A nanobody against ribosomal protein bS20

Our target is bS20, a protein of the small subunit of the bacterial ribosome. Its sequence is: MPHNKSCKKRVKTNEVRRQRNAARGSRMRHTLRDSRTMVQGATEALGDEQLGQVQLTAALLDRMHSKGLIHRNKAARLKSRLVRQAAAAGKN

The site lies on helices, where a leucine-containing hydrophobic patch is accompanied by arginines, a lysine and several acidic and polar residues. Everything said here about structures and binding comes from computation, with nothing measured.

We begin with this nanobody: QVKLEESGGGSVQTGGSLRLTCAASGRTDDIAIMGWFRQAPGKEREFVSGILGDGDPLGYADSVKGRFTISRDNAKNTVDLQMNSLKPEDTAIYYCAAFQSVRRDGKPSLISYWGQGTQVTVSS

Structure prediction before any mutation:
């Protein structure tokens, strides 16, 4: 009898954790998309606040890798592309 | 829509400690990330540390690892930066930043907010 209550609680807790992790992953991916769109659409050299967003996005990519949401090589490729595009913003 | 207020800056000797606080007010729903940046005279603004809405740190700049600790209080919508073992090279204006998820044309979008900055001066 006690195991029945414990089993129901464990199933409920696992579903809550799964939904939280999915929502967390979605928010992180949308944040990454918005930052990349800002950098890719820039027609002038980035200001301090925009460069700060690039640095935050690089930190976000590292965090996504550490949480298992993306592979190491993908994080490295996305960071390298982002930094290169940010440095090229405003080039003639 | 979101207002950021930094506090806790000031002057300390090398080896000292300071605690910076950034309070967010206004429409603070869906602030996804908060963080600290700094800008020394004649240098570009650099990332110091960030923190996600669930209190999970994003990381620290290599120059501050082991000395600075970021934390977040979601009930108060504040983010603190505990700065220990301060060095003269930590002298800078420290800026709080917040990144809020909003909807534009039915899609999630990110809006950034920045504080006015607080001066930290570390003397030898």
């Amino acid at each position: 009898m006690p195991h029945n209550k414990s089993c129901k609680k464990r199933v409920k807790t696992n579903e809550v954790r799964r939904q939280r992790n999915a929502a967390r992953g979605s928010r992180m991916r949308h944040t990454l998309r918005d930052s990349r769109t800002m950098v890719q659409g820039a027609t002038e050299a980035l200001g301090d606040e925009q460069l700060g967003q690039v640095q935050l996005t690089a930190a976000l990519l590292d965090r996504m890798h550490s949480k298992g949401l993306i592979h190491r090589n993908k994080a490295a490729r996305l960071k390298s592309r982002l930094v290169r595009q940010a440095a090229a913003a405003g080039k003639n | 829509q979101v207002k950021l207020e930094e506090s806790g800056g000031g002057s300390v000797q090398t080896g000292g400690s300071l605690r910076l606080t950034c309070a967010a007010s206004g429409r603070t729903d869906d602030i996804a990330i908060m963080g600290w940046f700094r800008q020394a005279p004649g240098k570009e603004r650099e990332f110091v540390s960030g923190i996600l809405g669930d209190g999970d740190p994003l990381g620290y700049a290599d120059s501050v690892k082991g000395r600075f600790t970021i934390s977040r209080d979601n009930a108060k919508n504040t983010v603190d930066l505990q700065m220990n073992s301060l060095k003269p090279e930590d002298t800078a204006i420290y800026y709080c930043a917040a990144f809020q998820s909003v909807r534009r044309d039915g899609k999630p979008s990110l809006i950034s907010y920045w504080g006015q900055g607080t001066q930290v001066t570390v003397s030898s």

Numbering runs sequentially along each chain. At the outset, binder residues I33 in CDR1, L58 in CDR2 and F99 in CDR3 converge on target L56. In CDR2, D54 forms a salt bridge with target R24, and D56 with target R63 and K67. Each candidate is made from, and compared with, the best design so far, which we call the parent sequence.

We start with L52T in CDR2, and modelled binding moves upward. Both leucine and threonine only graze target M28. Elsewhere, binder A32 now meets target T31 and binder D56 meets target M28, while binder D54 trades its salt bridge to target R24 for packing. The smaller side chain may let its neighbors settle. This becomes the parent sequence.

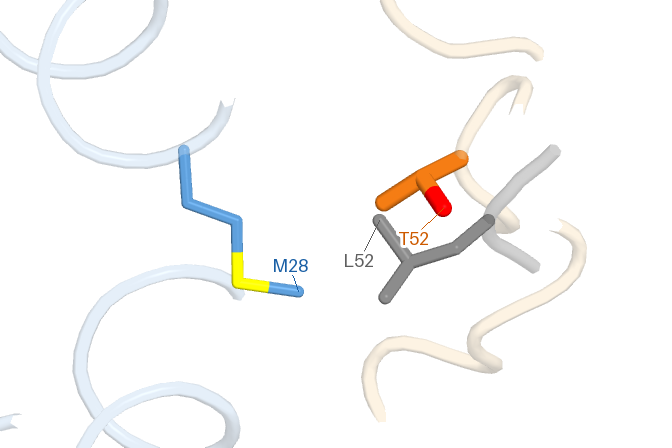
L52T beside target M28, with the old side chain gray, the new one orange and target residues blue. Only one of the repeated predictions is pictured each time, with dashes for its possible hydrogen bonds; the text goes by what most predictions agree on, which may be fewer bonds.

Next is F99H in CDR3, and there is reason to expect much weaker binding. Histidine still lies against target Q53 and L56, but framework F47 loses its backbone hydrogen bond to target Q55, and CDR1 loses its packing on target T31. A more polar ring is probably a poorer partner for leucine.

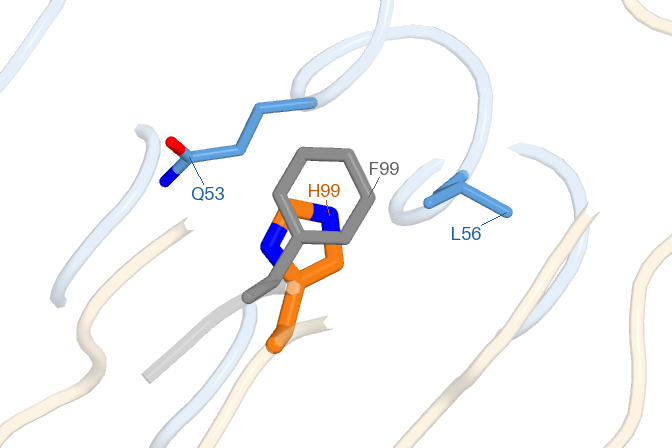
F99H with target Q53 and L56.

With I33V in CDR1, predicted binding goes down sharply. Isoleucine spans target T31 and L56, whereas valine, one carbon smaller, reaches only L56. The hydrogen bond from binder F47 to target Q55 also goes. The extra reach appears to matter.

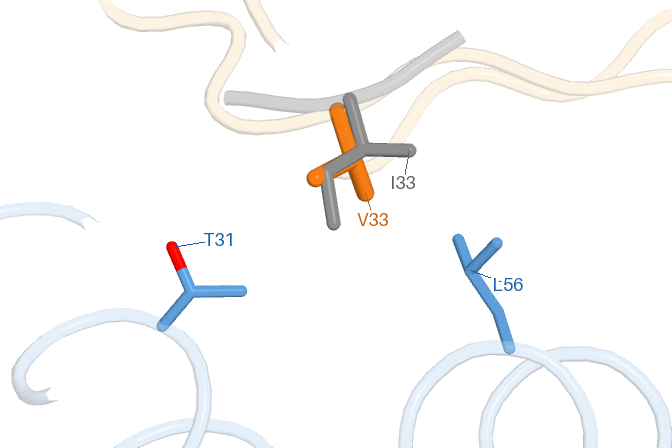
I33V with target T31 and L56.

The D56Y variant, altered in CDR2, loses a great deal of predicted affinity. The aspartate pairs with target R24, R63 and K67 and rests against M28. With tyrosine, the binder cannot be placed reliably, so we can only infer that a bulky, neutral ring suits this basic cluster poorly.

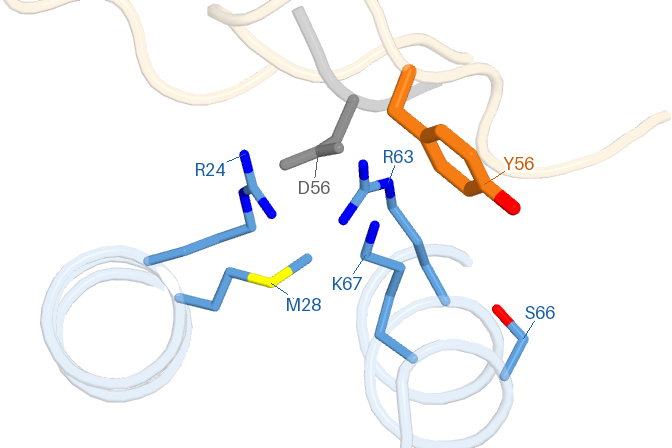
D56Y with target R24, M28, R63, S66 and K67.

The candidate carrying S109H and L110K in CDR3 is predicted to bind far less tightly than the parent sequence. Binder L110 nestles among target T31, D34, S35 and Q53, with a backbone hydrogen bond to Q53; lysine lies against target Q50 instead. Binder S109 brushes target D34, while histidine finds no lasting partner. Losing the leucine's packing is a plausible cause, though the substitutions are not separated.

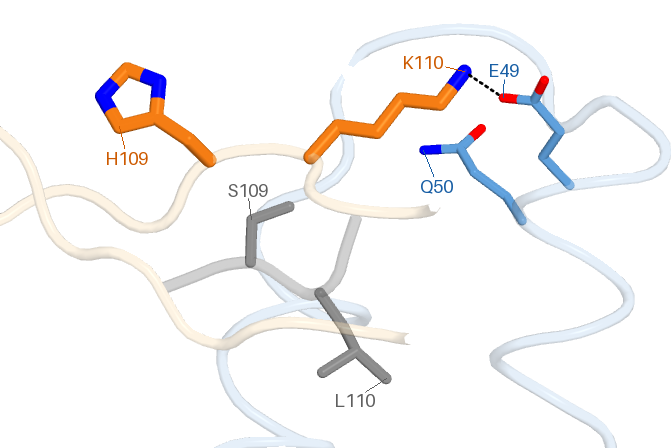
L110K and S109H with target E49 and Q50, the old binder overlaid on the new pose.

After D54S and L58Q together in CDR2, computed binding moves steeply downward. In the parent sequence, D54 packs against target R24 and pairs with R27, while L58 covers target L56, A59, L60 and R63. The variant has no dependable docking arrangement. Removing either the charge or the hydrophobic surface could be responsible.

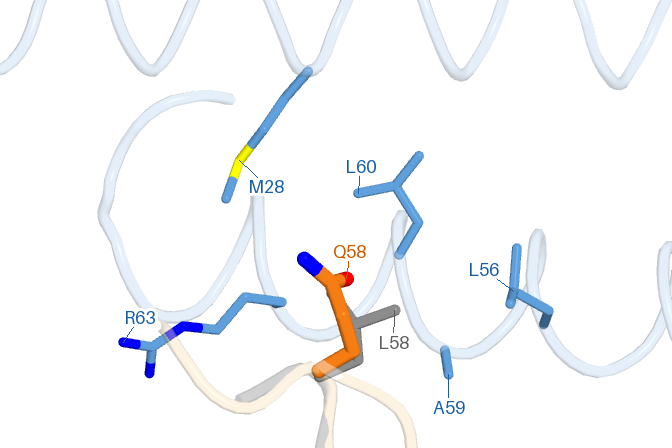
L58Q with target M28, L56, A59, L60 and R63, the variant overlaid on the earlier design's pose.

Combining D56L with L58F is expected to make binding much weaker. Phenylalanine keeps the partners of binder L58. The leucine replacing binder D56 still touches target R24, R63 and K67 but cannot form salt bridges. Lost charge pairing would fit D56Y too, although the larger ring at binder position 58 may contribute.

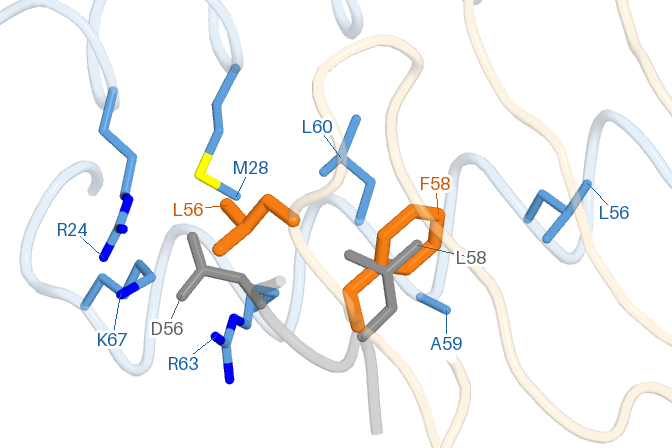
L58F and D56L with target R24, M28, L56, A59, L60, R63 and K67.

What happens with A32P in CDR1 plus D54G in CDR2? Predicted binding falls a long way. The original alanine touches target T31 and the aspartate engages target R24 and R27, but the new complex is too uncertain to read contacts from, and we cannot divide the blame.

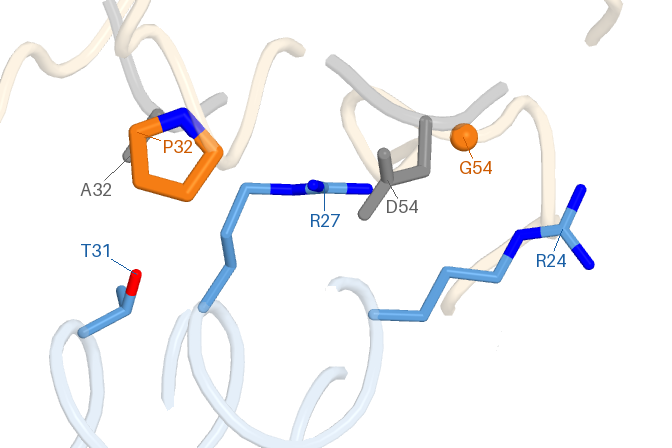
D54G and A32P with target R24, R27 and T31.

The D54Q variant loses much of its modelled affinity. Again no trustworthy placement emerges, but here the substitution stands alone. Serine, glycine and glutamine all remove the charge facing target R27, which suggests that this position needs its carboxylate.

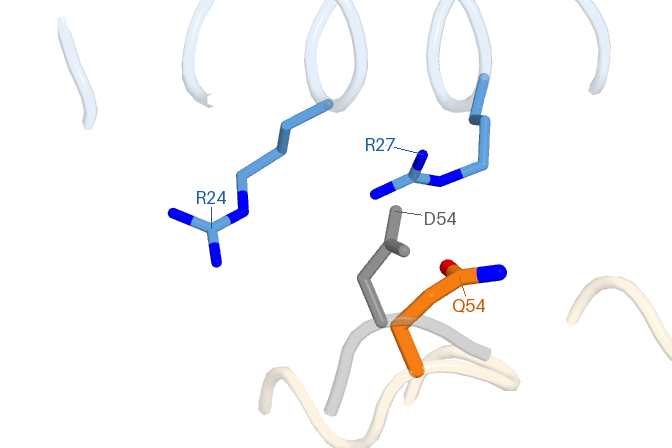
D54Q with target R24 and R27.

With S109W and L110F, the binder is computed to hold the target less tightly than the parent sequence does. Tryptophan makes no consistent contact. Phenylalanine retains the packing on target T31, D34, S35 and Q53, but not the hydrogen bond to Q53. The setback is smaller than with S109H and L110K, perhaps because binder position 110 stays hydrophobic.

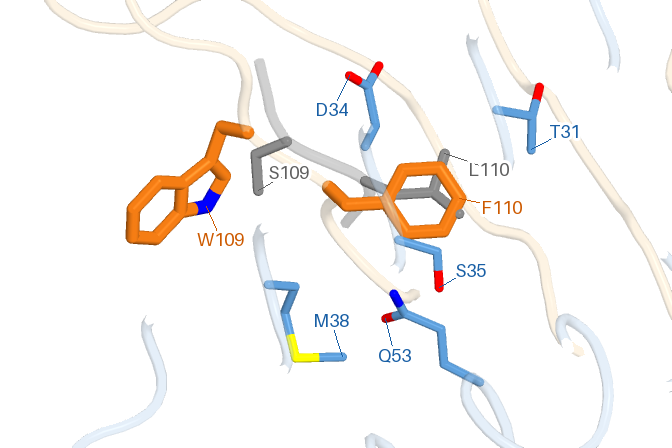
L110F and S109W with target T31, D34, S35, M38 and Q53.

After P57A in CDR2 and F99L in CDR3, modelled binding moves downward. Alanine preserves the backbone hydrogen bond to target R63, and leucine still meets target Q53 and L56, so the direct contacts explain little. Hydrogen bonds lost elsewhere, from binder F47 to target Q55 and binder S101 to target D34, may matter.

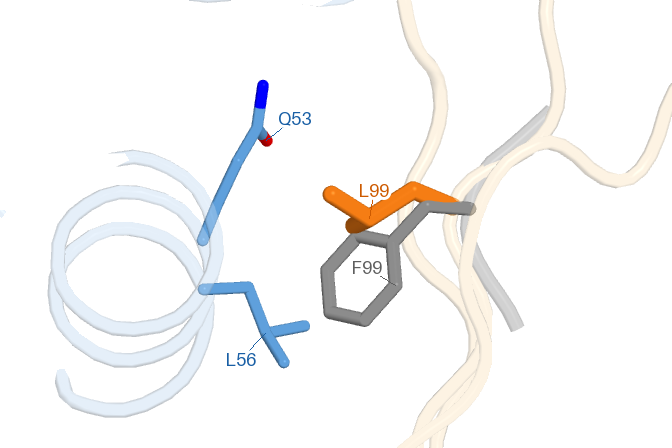
F99L with target Q53 and L56.

For P57I in CDR2 with P108T in CDR3, there is reason to expect stronger binding. Isoleucine keeps the backbone bond to target R63. Where binder P108 leaned on target R33, threonine makes a backbone hydrogen bond to it and packs against target H30. The whole binder shifts: its D54 gains a salt bridge to target R20, its R45 reaches target D48, and CDR1 leaves target T31. The benefit may lie in this repositioning, and both substitutions enter the parent sequence.

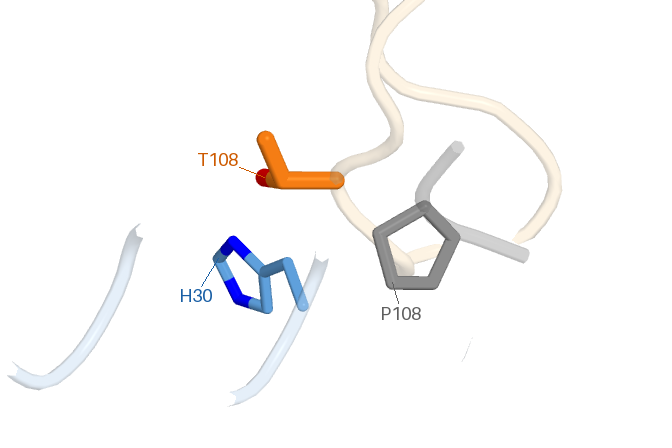
P108T with target H30, the old binder overlaid on the new pose.

The variant with A32P and T108S gains predicted affinity. Binder A32 only skimmed target R27, whereas proline sits against target T31, as binder I33 does once more. Serine exchanges threonine's contacts for a hydrogen bond to target D34, a natural partner for a hydroxyl. Binder I57 loses its bond to target R63. Both substitutions are carried forward, with neither credited alone, and we see that A32P can appear in a losing pair and a winning one.

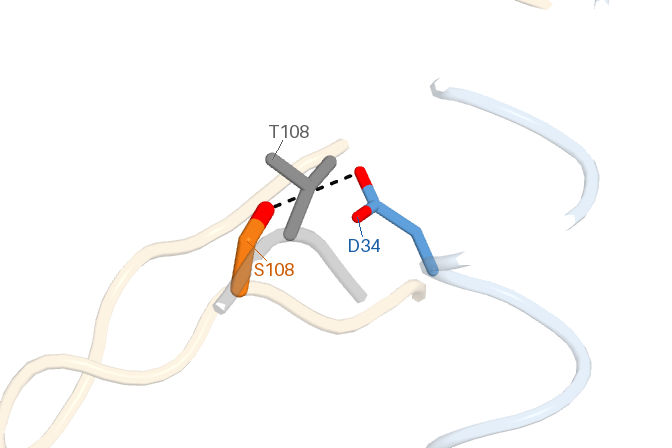
T108S with target D34, the old binder overlaid on the new pose.

At the same positions, P32F with S108G is predicted to bind far less tightly than the parent sequence. Phenylalanine contacts target R27 in place of T31, and glycine, lacking a hydroxyl, gives up serine's hydrogen bond and merely grazes target H30 and D34. Either change could account for the drop.

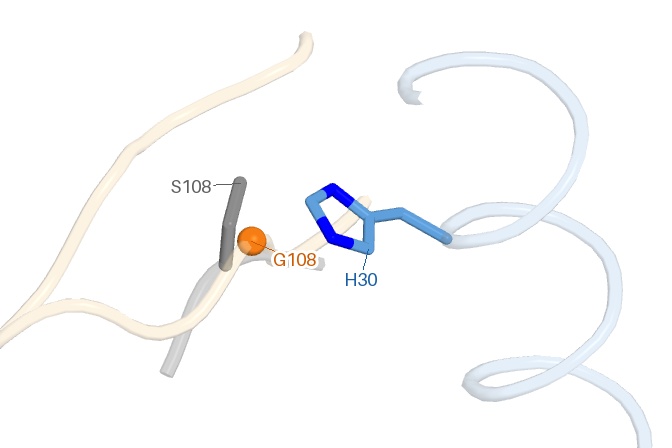
S108G with target H30, the old binder overlaid on the new pose.

After I57G, computed binding moves sharply downward. The isoleucine has only marginal contact with target R63, yet the glycine variant yields no reliable complex. Direct contacts do not explain this; glycine may make CDR2 too flexible to position its neighbors.

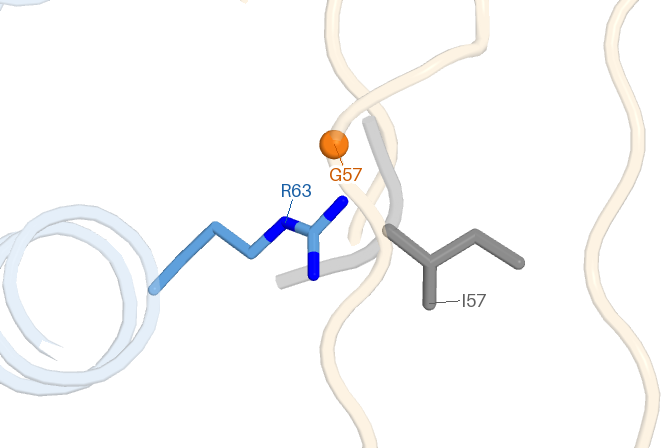
I57G with target R63, the variant overlaid on the earlier design's pose.

We can expect L58M to make binding much weaker. Leucine presses against target A59, L60 and R63, while methionine hardly reaches L60 and R63. Both are hydrophobic, so leucine's compact, branched shape seems to count.

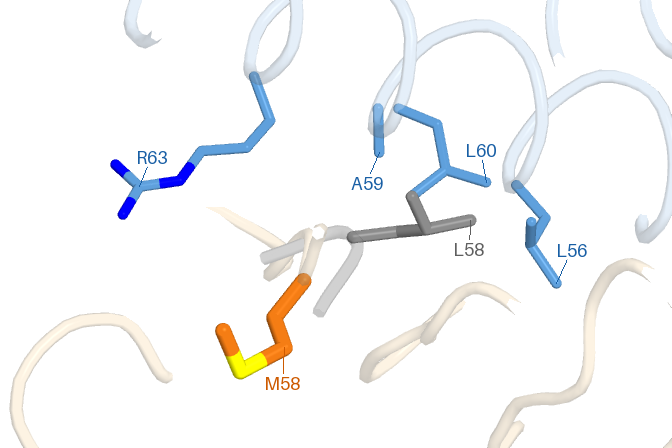
L58M with target L56, A59, L60 and R63.

With S109R, predicted binding goes down a long way. Serine in this parent sequence fits against target T37, whereas arginine only brushes target D34, and binder P32 and I33 both lose target T31. A long, charged side chain here may disturb how the whole binder sits.

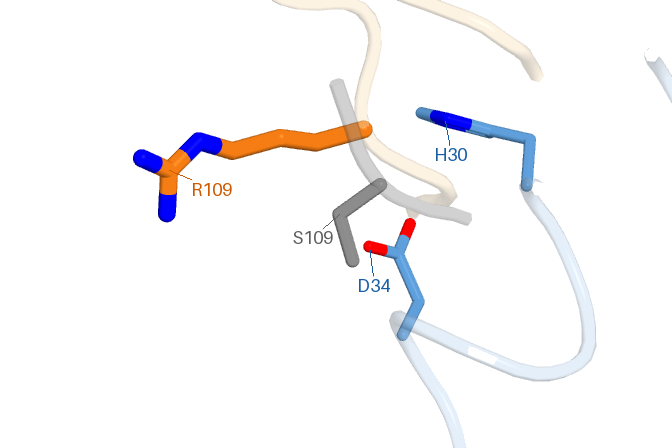
S109R with target H30 and D34, the old binder overlaid on the new pose.

The best design overall therefore carries A32P, L52T, P57I and P108S relative to the start. It is predicted to bind far better than the starting nanobody, with a confidently modelled interface. Its sequence is: QVKLEESGGGSVQTGGSLRLTCAASGRTDDIPIMGWFRQAPGKEREFVSGITGDGDILGYADSVKGRFTISRDNAKNTVDLQMNSLKPEDTAIYYCAAFQSVRRDGKSSLISYWGQGTQVTVSS

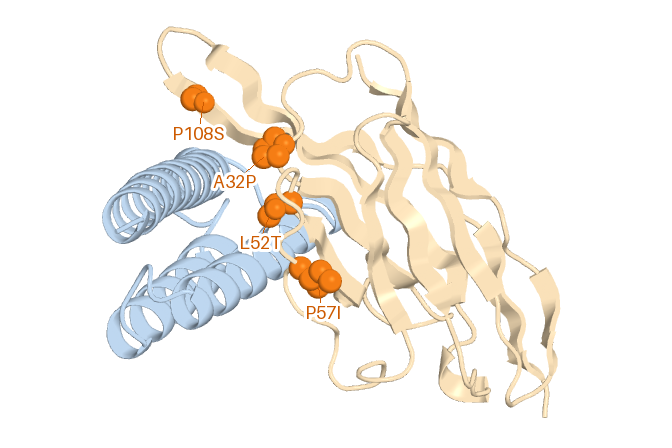
The whole final complex, with the target pale blue, the binder pale orange and side chains that differ from the start as orange spheres.

So what does this target want? The predictions favor aspartates at binder positions 54 and 56, facing target R24, R27, R63 and K67. They favor closely fitted hydrophobic side chains: binder I33 on target T31 and L56, binder L58 on target A59, L60 and R63, binder F99 on target Q53 and L56, and binder L110 on target D34 and S35. Framework F37, R45, F47 and W114, never varied here, extend the interface along the target from E49 to A59.

Around that core, the favored binder has small hydroxyl side chains, with S101 and S108 bonding to target D34, S109 against target T37, and threonine at binder position 52. Its P32 and I57 each arrive as part of a pair. The predictions argue against neutralizing the aspartates, introducing glycine at binder position 57 or bulk at 109, and reshaping the hydrophobic core, even by substitutions as mild as I33V or L58M.